The binder covers a sheet of strands on its target, a RusA-like resolvase, along with nearby loops and the start of a helix. It is a 75-residue minibinder that lays its own helix across this surface and pairs a strand with the sheet's edge. All structures and changes in binding described here are computed predictions, with no measurement behind them.

The target sequence: MIVMQKFVVPGEPVSKARHRVGRRNGRIVTYSDPKMVAAEKAVAAAYRKAAVPGPPLDVPVMLLARFYCETRRRKDLDNLLKLVSDALNGVAYVDDAQVEKIAAEVHRGDPNPRSEVWVIPLADPEPNAEEAAAA

The starting binder: QTAEREIKLPGVKRLRIKAVIEGENTTLYVDYELEEDTPENRRSFLRRLGEAFLKAWQKGGVPDVRIEIKRRPNQ

A model of the two together, with the target as the first chain:
Amino acid sequence: MIVMQKFVVPGEPVSKARHRVGRRNGRIVTYSDPKMVAAEKAVAAAYRKAAVPGPPLDVPVMLLARFYCETRRRKDLDNLLKLVSDALNGVAYVDDAQVEKIAAEVHRGDPNPRSEVWVIPLADPEPNAEEAAAA
Amino acid sequence: QTAEREIKLPGVKRLRIKAVIEGENTTLYVDYELEEDTPENRRSFLRRLGEAFLKAWQKGGVPDVRIEIKRRPNQ
């Protein structure tokens, strides 16, 4: 059985920013942004709440997303999508290389900020028992 | 509220779609049986469903729908 359902991440969509860099004792160091970490955890949690229990998908998938931002300030759609895609790696799918199709939209000035996401399998994750026996 | 519909498609012996609406929740139950139930034909069918879903999604048509898809093997 295959289930297609959106999951909803509440709150203002968060972009996957470049790693922060700084200098300490003449060396370049990188810092993790706590806001990005929290946002990725929220994506994974929303997926797990809505998804059928089971291992990550190991088949090709299509990833669809609609981002509703309350701010009218420009946020790059590719950075919004990258945060979601990275957060689902090892959660919805084994490896983000499984994502064969993507469509995404951003809407600005929305009074109900949220992200609506779909992970759609493009092949059967539960092969026929007769087929498995033949292998 | 419920509605049920049978759809004719090439290579598909039977395709039934049942819509169940309970308050704000809509579930589509999709049951399909292929004429020839091979791994290749299963992949082809699921990709066709994915394309149909994407087209509906692009038109704003699938916001709050849960779709449960079940394959019926040939007897």

Each trial makes substitutions in the incumbent, the best binder so far. The residues being replaced are always the binder's.

## Trial 1: Positions 53 and 68

Phe53 rests on target Leu64, Trp118 and Ile120, and Glu68 on target Met1. What happens with tryptophan in place of Phe53 and methionine in place of Glu68?

The calculation strongly disfavors the pair. Met68 keeps the old contact, but Trp53 loses target Leu64. The larger ring may fit this hydrophobic patch poorly, though its effect is not isolated.

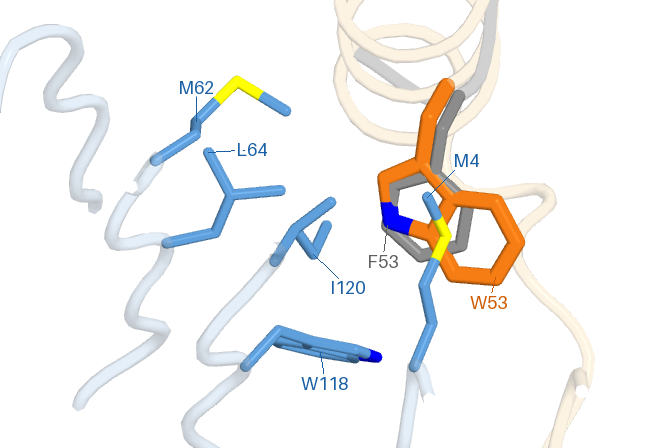
Tryptophan (orange) in place of Phe53 (gray), with target residues including Leu64, Trp118 and Ile120 in blue. Only one of the repeated predictions is pictured each time, with dashes for its possible hydrogen bonds; a bond that most other predictions lack is treated as absent in the text.

## Trial 2: Positions 42 and 53

On the binder's helix, Arg42 forms a salt bridge with target Glu131. How does phenylalanine in place of Arg42 fare, with methionine in place of Phe53 on the hydrophobic patch?

It is strongly disfavored. Phe42 trades the bridge for contact with target Ile2 and Asp124, while Met53 only grazes target Met4 and Ile120. A flexible chain probably cannot cover the patch as the flat ring does.

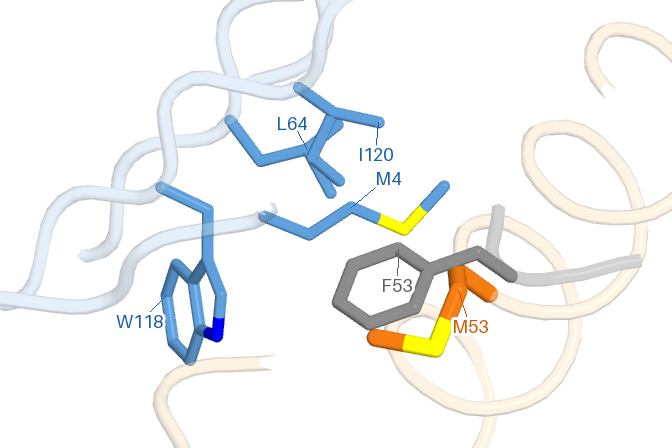
Methionine in place of Phe53, near target Met4, Leu64, Trp118 and Ile120.

## Trial 3: Positions 39, 47 and 53

Also on the helix, Pro39 touches target Glu131, and Arg47 pairs with target Glu100 while leaning on Leu122. What of asparagine in place of Pro39, isoleucine in place of Arg47 and tryptophan in place of Phe53?

This set is heavily disfavored. Asn39 has no lasting contact, Ile47 scarcely reaches target Leu122, and Trp53 again misses target Leu64. The repetition casts further suspicion on tryptophan here.

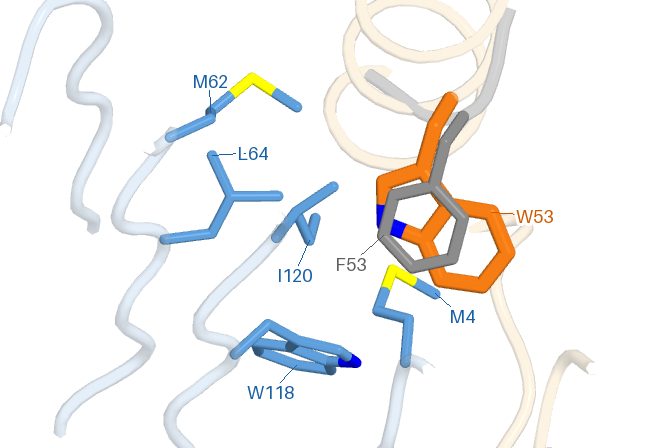
Tryptophan in place of Phe53, near target Leu64, Trp118 and Ile120.

## Trial 4: Positions 46, 50 and 57

Along the helix, Leu46 meets target Ile2, Ala123 and Asp124, and Gly50 skims target Met62 and Leu122. Trp57 spreads over target Leu64 to Arg66, Ala103 to Glu105, and Trp118. What follows from lysine in place of Leu46, valine in place of Gly50 and glutamate in place of Trp57?

The calculation disfavors them, and the binder shifts. Lys46 bridges to target Asp124 and Glu57 to target Arg66, while Val50 makes only faint contacts. The new charge pairs apparently cannot repay the loss of most of the tryptophan's packing.

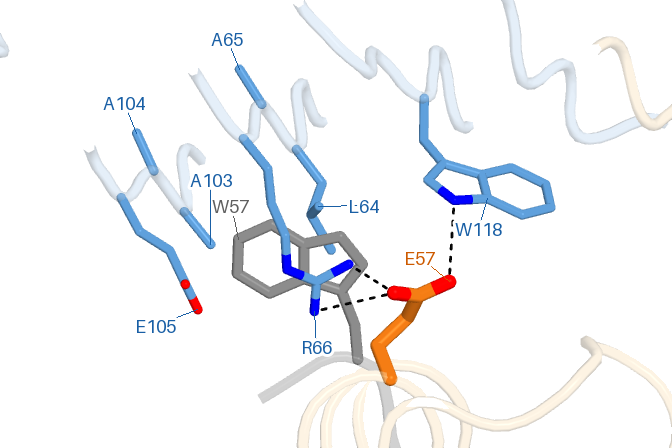
Glutamate in place of Trp57, near target Leu64, Arg66 and Trp118.

## Trial 5: Positions 17, 67 and 70

In the binder's strands, Ile67 shares a backbone hydrogen bond with target Met4, while Ile17 and Lys70 have no regular target partner. What about valine in place of Ile17, valine in place of Ile67 and arginine in place of Lys70?

The combination is favored and becomes the incumbent. Val67 keeps the bond, both it and binder Leu49 now nestle against target Met4, and Arg70 reaches target Met1. A closer fit at the sheet's edge is plausible, although no substitution can claim the credit alone.

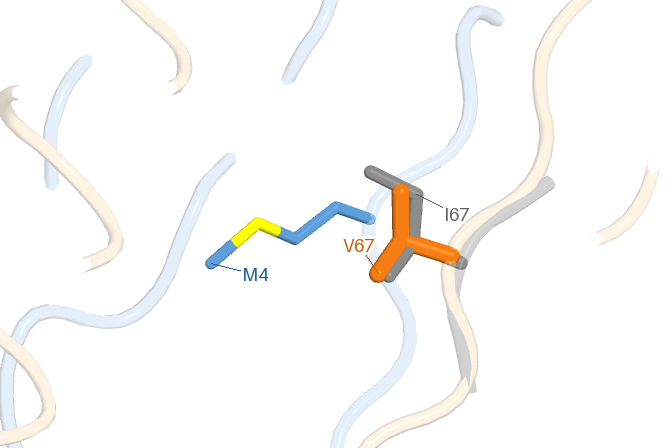
Valine in place of Ile67, beside target Met4.

## Trial 6: Positions 49 and 66

Leu49 now touches target Met4, and the binder's strand residue Arg66 lies on target Val3 and Gln5, hydrogen-bonding to the latter. Do valine in place of Leu49 and lysine in place of Arg66 matter?

Predicted binding is about the same, so the incumbent stays. Both keep their packing, and the lost hydrogen bond seems to be worth little.

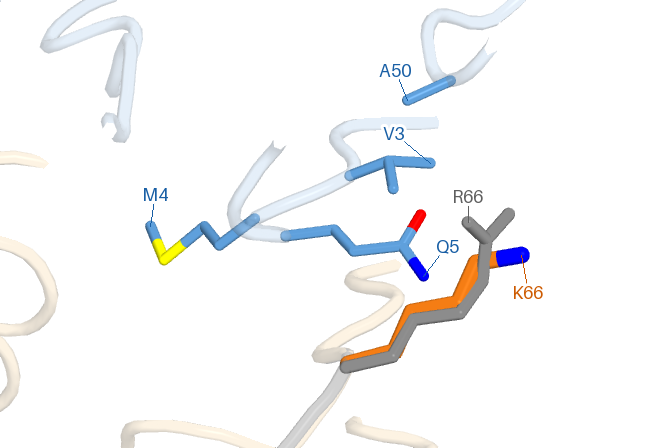
Lysine in place of binder Arg66, near target Val3 and Gln5.

## Trial 7: Positions 42 and 47

Arg42 and Arg47 bridge to target Glu131 and Glu100, respectively. How do lysine in place of Arg42 and tryptophan in place of Arg47 compare?

They are disfavored. Lys42 retains its bridge and adds a hydrogen bond to the backbone of target Glu126, while Trp47 exchanges target Glu100 for Lys101 and stays on Leu122. Despite the added contacts, a bulky nonpolar ring may suit this charged rim poorly.

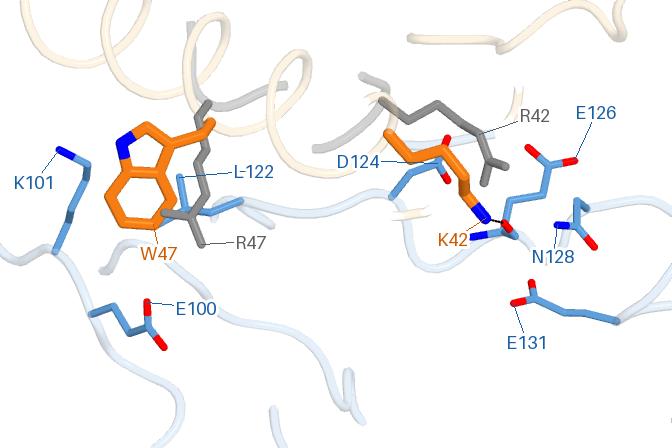
Lysine in place of Arg42 and tryptophan in place of Arg47, near target Glu100, Leu122 and Glu131.

## Trial 8: Positions 47, 49 and 57

Arg47 holds target Glu100, Leu49 meets target Met4, and Trp57 spans the sheet. What comes of proline in place of Arg47, asparagine in place of Leu49 and phenylalanine in place of Trp57?

The calculation disfavors this by a wide margin. The binder moves, Pro47 and Asn49 hardly touch the target, and Phe57 loses target Ala104, Glu105 and Trp118. Both the smaller ring and a proline within the helix are likely liabilities.

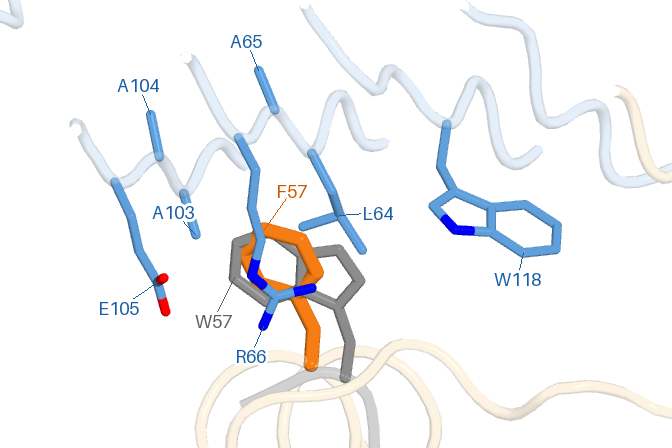
Phenylalanine in place of Trp57, near target Leu64, Glu105 and Trp118.

## Trial 9: Positions 42, 47 and 49

Take the same bridging arginines and the leucine on target Met4. What if we put tyrosine in place of Arg42, glutamate in place of Arg47 and phenylalanine in place of Leu49?

The result is strongly disfavored. Phe49 still meets target Met4, but both bridges vanish. Glu47 may also be repelled by target Glu100.

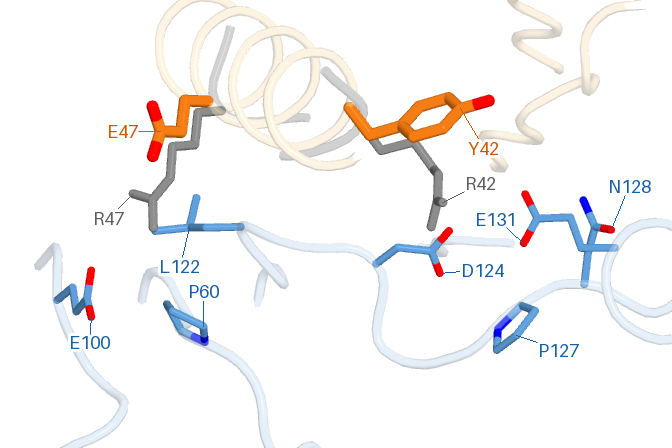
Glutamate in place of Arg47 and tyrosine in place of Arg42, near target Glu100 and Glu131.

## Trial 10: Positions 37, 54 and 68

Loop residue Asp37 brushes target Glu131, helix residue Leu54 sits on target Met62, and Glu68 on target Met1. Where do glutamate in place of Asp37, tryptophan in place of Leu54 and leucine in place of Glu68 lead?

They lead to a heavily disfavored design. Glu37 has no stable contact, Trp54 adds target Ala103 and Leu68 adds target Val3, but binder Pro39, Arg42 and Leu49 lose their partners. Perhaps the large ring unsettles the helix.

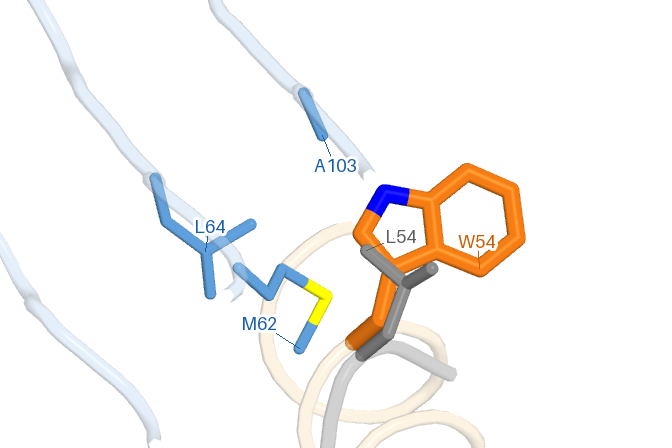
Tryptophan in place of Leu54, near target Met62, Leu64 and Ala103.

## Trial 11: Positions 54 and 69

Leu54 covers target Met62, while strand residue Ile69 packs against target Ile2 and Met4. What is the effect of glutamine in place of Leu54 and tyrosine in place of Ile69?

The calculation strongly disfavors it. Gln54 keeps its partner and Tyr69 its backbone bond to target Ile2, but both Tyr69 and binder Leu49 lose target Met4. Tyrosine may be too large for this seam.

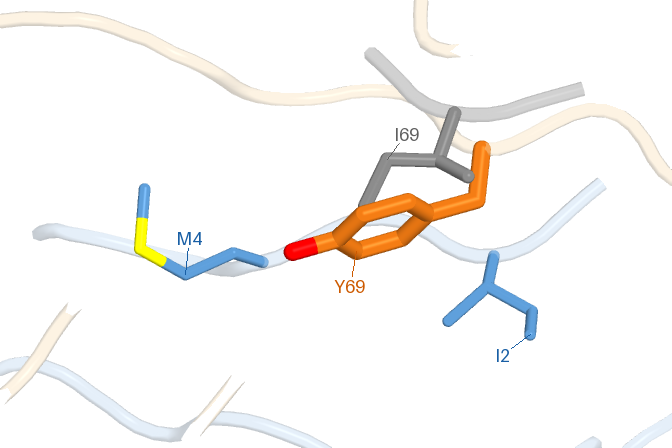
Tyrosine in place of Ile69, beside target Ile2 and Met4.

## Trial 12: Positions 47 and 66

Binder Arg47 and Arg66 make polar contacts with target Glu100 and Gln5, respectively. What does methionine in place of each do?

The pair is disfavored. Both methionines preserve the packing but give up the polar contacts, suggesting that packing alone does not decide the outcome here.

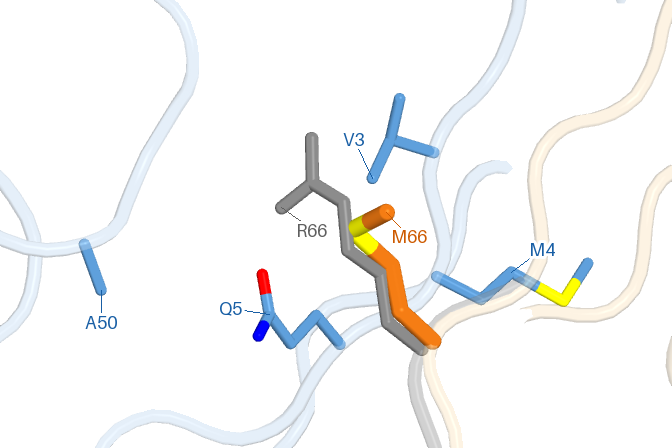
Methionine in place of binder Arg66, near target Val3 and Gln5.

## Trial 13: Positions 49, 54 and 68

Leu49, Leu54 and Glu68 touch target Met4, Met62 and Met1, in that order. What would you expect from tyrosine in place of Leu49, aspartate in place of Leu54 and proline in place of Glu68?

The calculation is roughly indifferent, and the incumbent remains. Tyr49 and Asp54 keep their partners, Asp54 adds target Lys101, and Pro68 lets go. The binder also shifts, bringing its Glu24 and Asn25 onto the target, which may offset the losses.

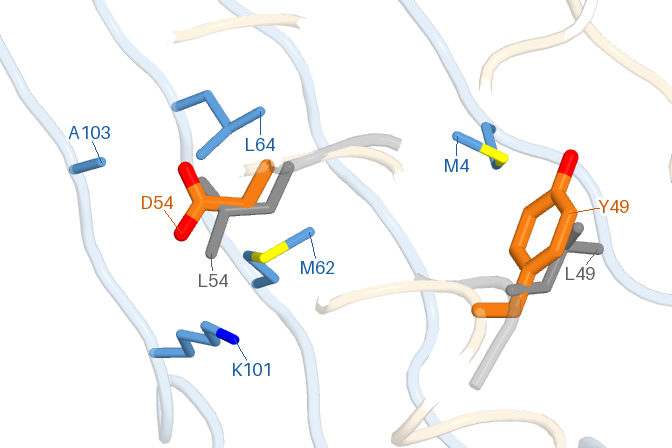
Aspartate in place of Leu54 and tyrosine in place of Leu49, near target Met4, Met62 and Lys101.

## Trial 14: Positions 47 and 66

Return to the partners of target Glu100 and Gln5. How does the binder fare with lysine in place of both Arg47 and Arg66?

It is neither favored nor disfavored, and is not kept. Lys47 just grazes target Leu122, and Lys66 retains only its packing. The same polar contacts disappear as with methionine, so their loss alone cannot explain trial 12.

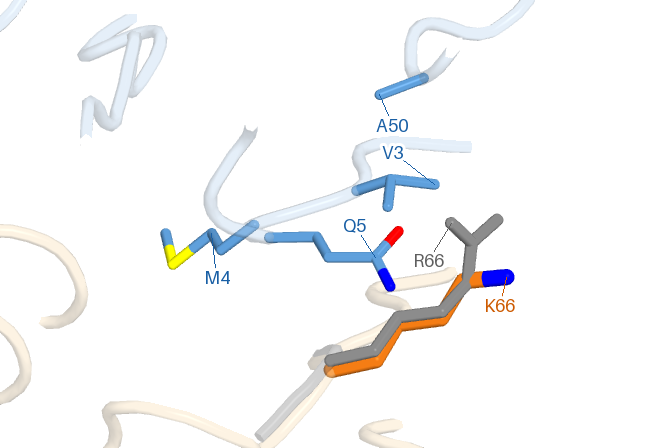
Lysine in place of binder Arg66, beside target Val3 and Gln5.

## Trial 15: Positions 63 and 64

In a binder loop, Pro63 makes a backbone hydrogen bond to target Lys6, and Asp64 a salt bridge to it. What happens with aspartate in place of Pro63 and asparagine in place of Asp64?

The calculation favors the pair, giving a new incumbent. Asp63 keeps the bond but sits near the like charge of target Glu116, and Asn64 loses the bridge. Binder Val62 gains target Trp118, yet the contacts do not clearly explain the gain.

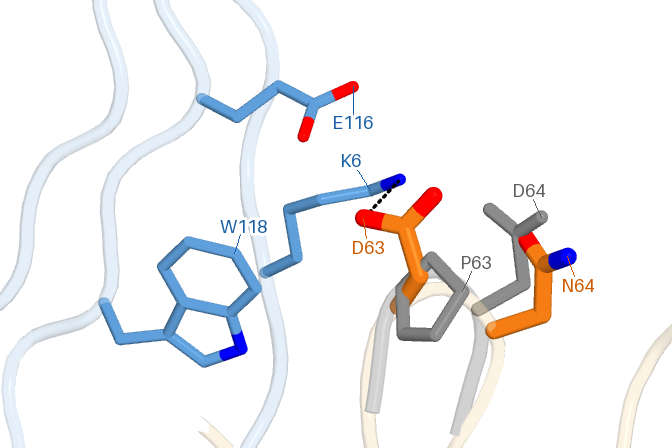
Aspartate in place of Pro63 and asparagine in place of Asp64, near target Lys6, Glu116 and Trp118.

## Trial 16: Positions 47 and 66

The binder's arginines still engage target Glu100 and Gln5. What about serine in place of Arg47 and leucine in place of Arg66?

Predicted binding hardly moves, and the incumbent holds. Ser47 hydrogen-bonds to the backbone of target Leu122, and Leu66 lies on target Val3 and Gln5. Position 47 seems to accept a small polar residue as well as a positive one.

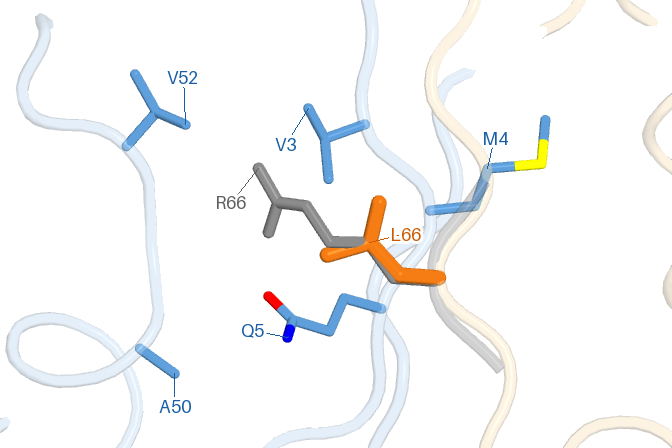
Leucine in place of binder Arg66, near target Val3 and Gln5.

## Trial 17: Positions 46 and 49

Leu46 contacts target Ile2, Ala123 and Asp124, while Leu49 now only brushes target Met4. What follows from alanine in place of Leu46 and methionine in place of Leu49?

The pair is favored and carried forward. Ala46 keeps only target Ala123, and Met49 touches target Met4 just as lightly. Alanine may stabilize the helix or ease crowding, but the contacts leave the reason open.

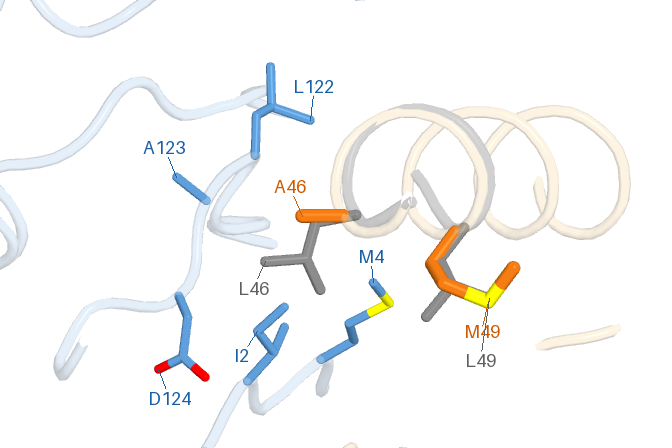
Alanine in place of Leu46 and methionine in place of Leu49, near target Ile2, Met4 and Ala123.

## What the predictions favor

The best design combines the substitutions of trials 5, 15 and 17. The calculation strongly favors it over the start and models its interface with confidence.

Its sequence: QTAEREIKLPGVKRLRVKAVIEGENTTLYVDYELEEDTPENRRSFARRMGEAFLKAWQKGGVDNVRVEIRRRPNQ

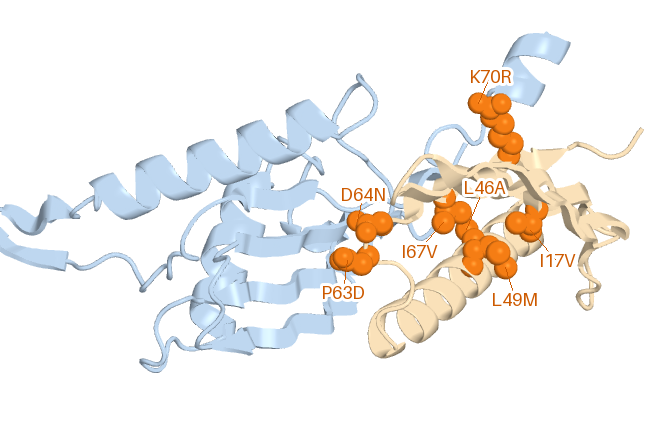
The final complex, with the target pale blue, the binder pale orange and side chains that differ from the start as orange spheres.

Because substitutions always come in groups here, preferences at single positions are inferences. On the binder's helix, the predictions favor phenylalanine at 53 and tryptophan at 57, covering the patch around target Leu64 and Trp118. Every trial replacing either is disfavored. At the sheet's edge, they favor compact branched residues, binder Val67 and Ile69, whose backbones pair with target Met4 and Ile2.

Around this core, the favored binder has Ala46 with Met49, Asp63 with Asn64, and Arg70 against target Met1. Its position 66 tolerates arginine, lysine or leucine, and position 47 arginine, lysine or serine. The predictions argue against nonpolar or acidic residues at 47, tryptophan at 54 and tyrosine at 69, and against trading the central aromatic packing for salt bridges.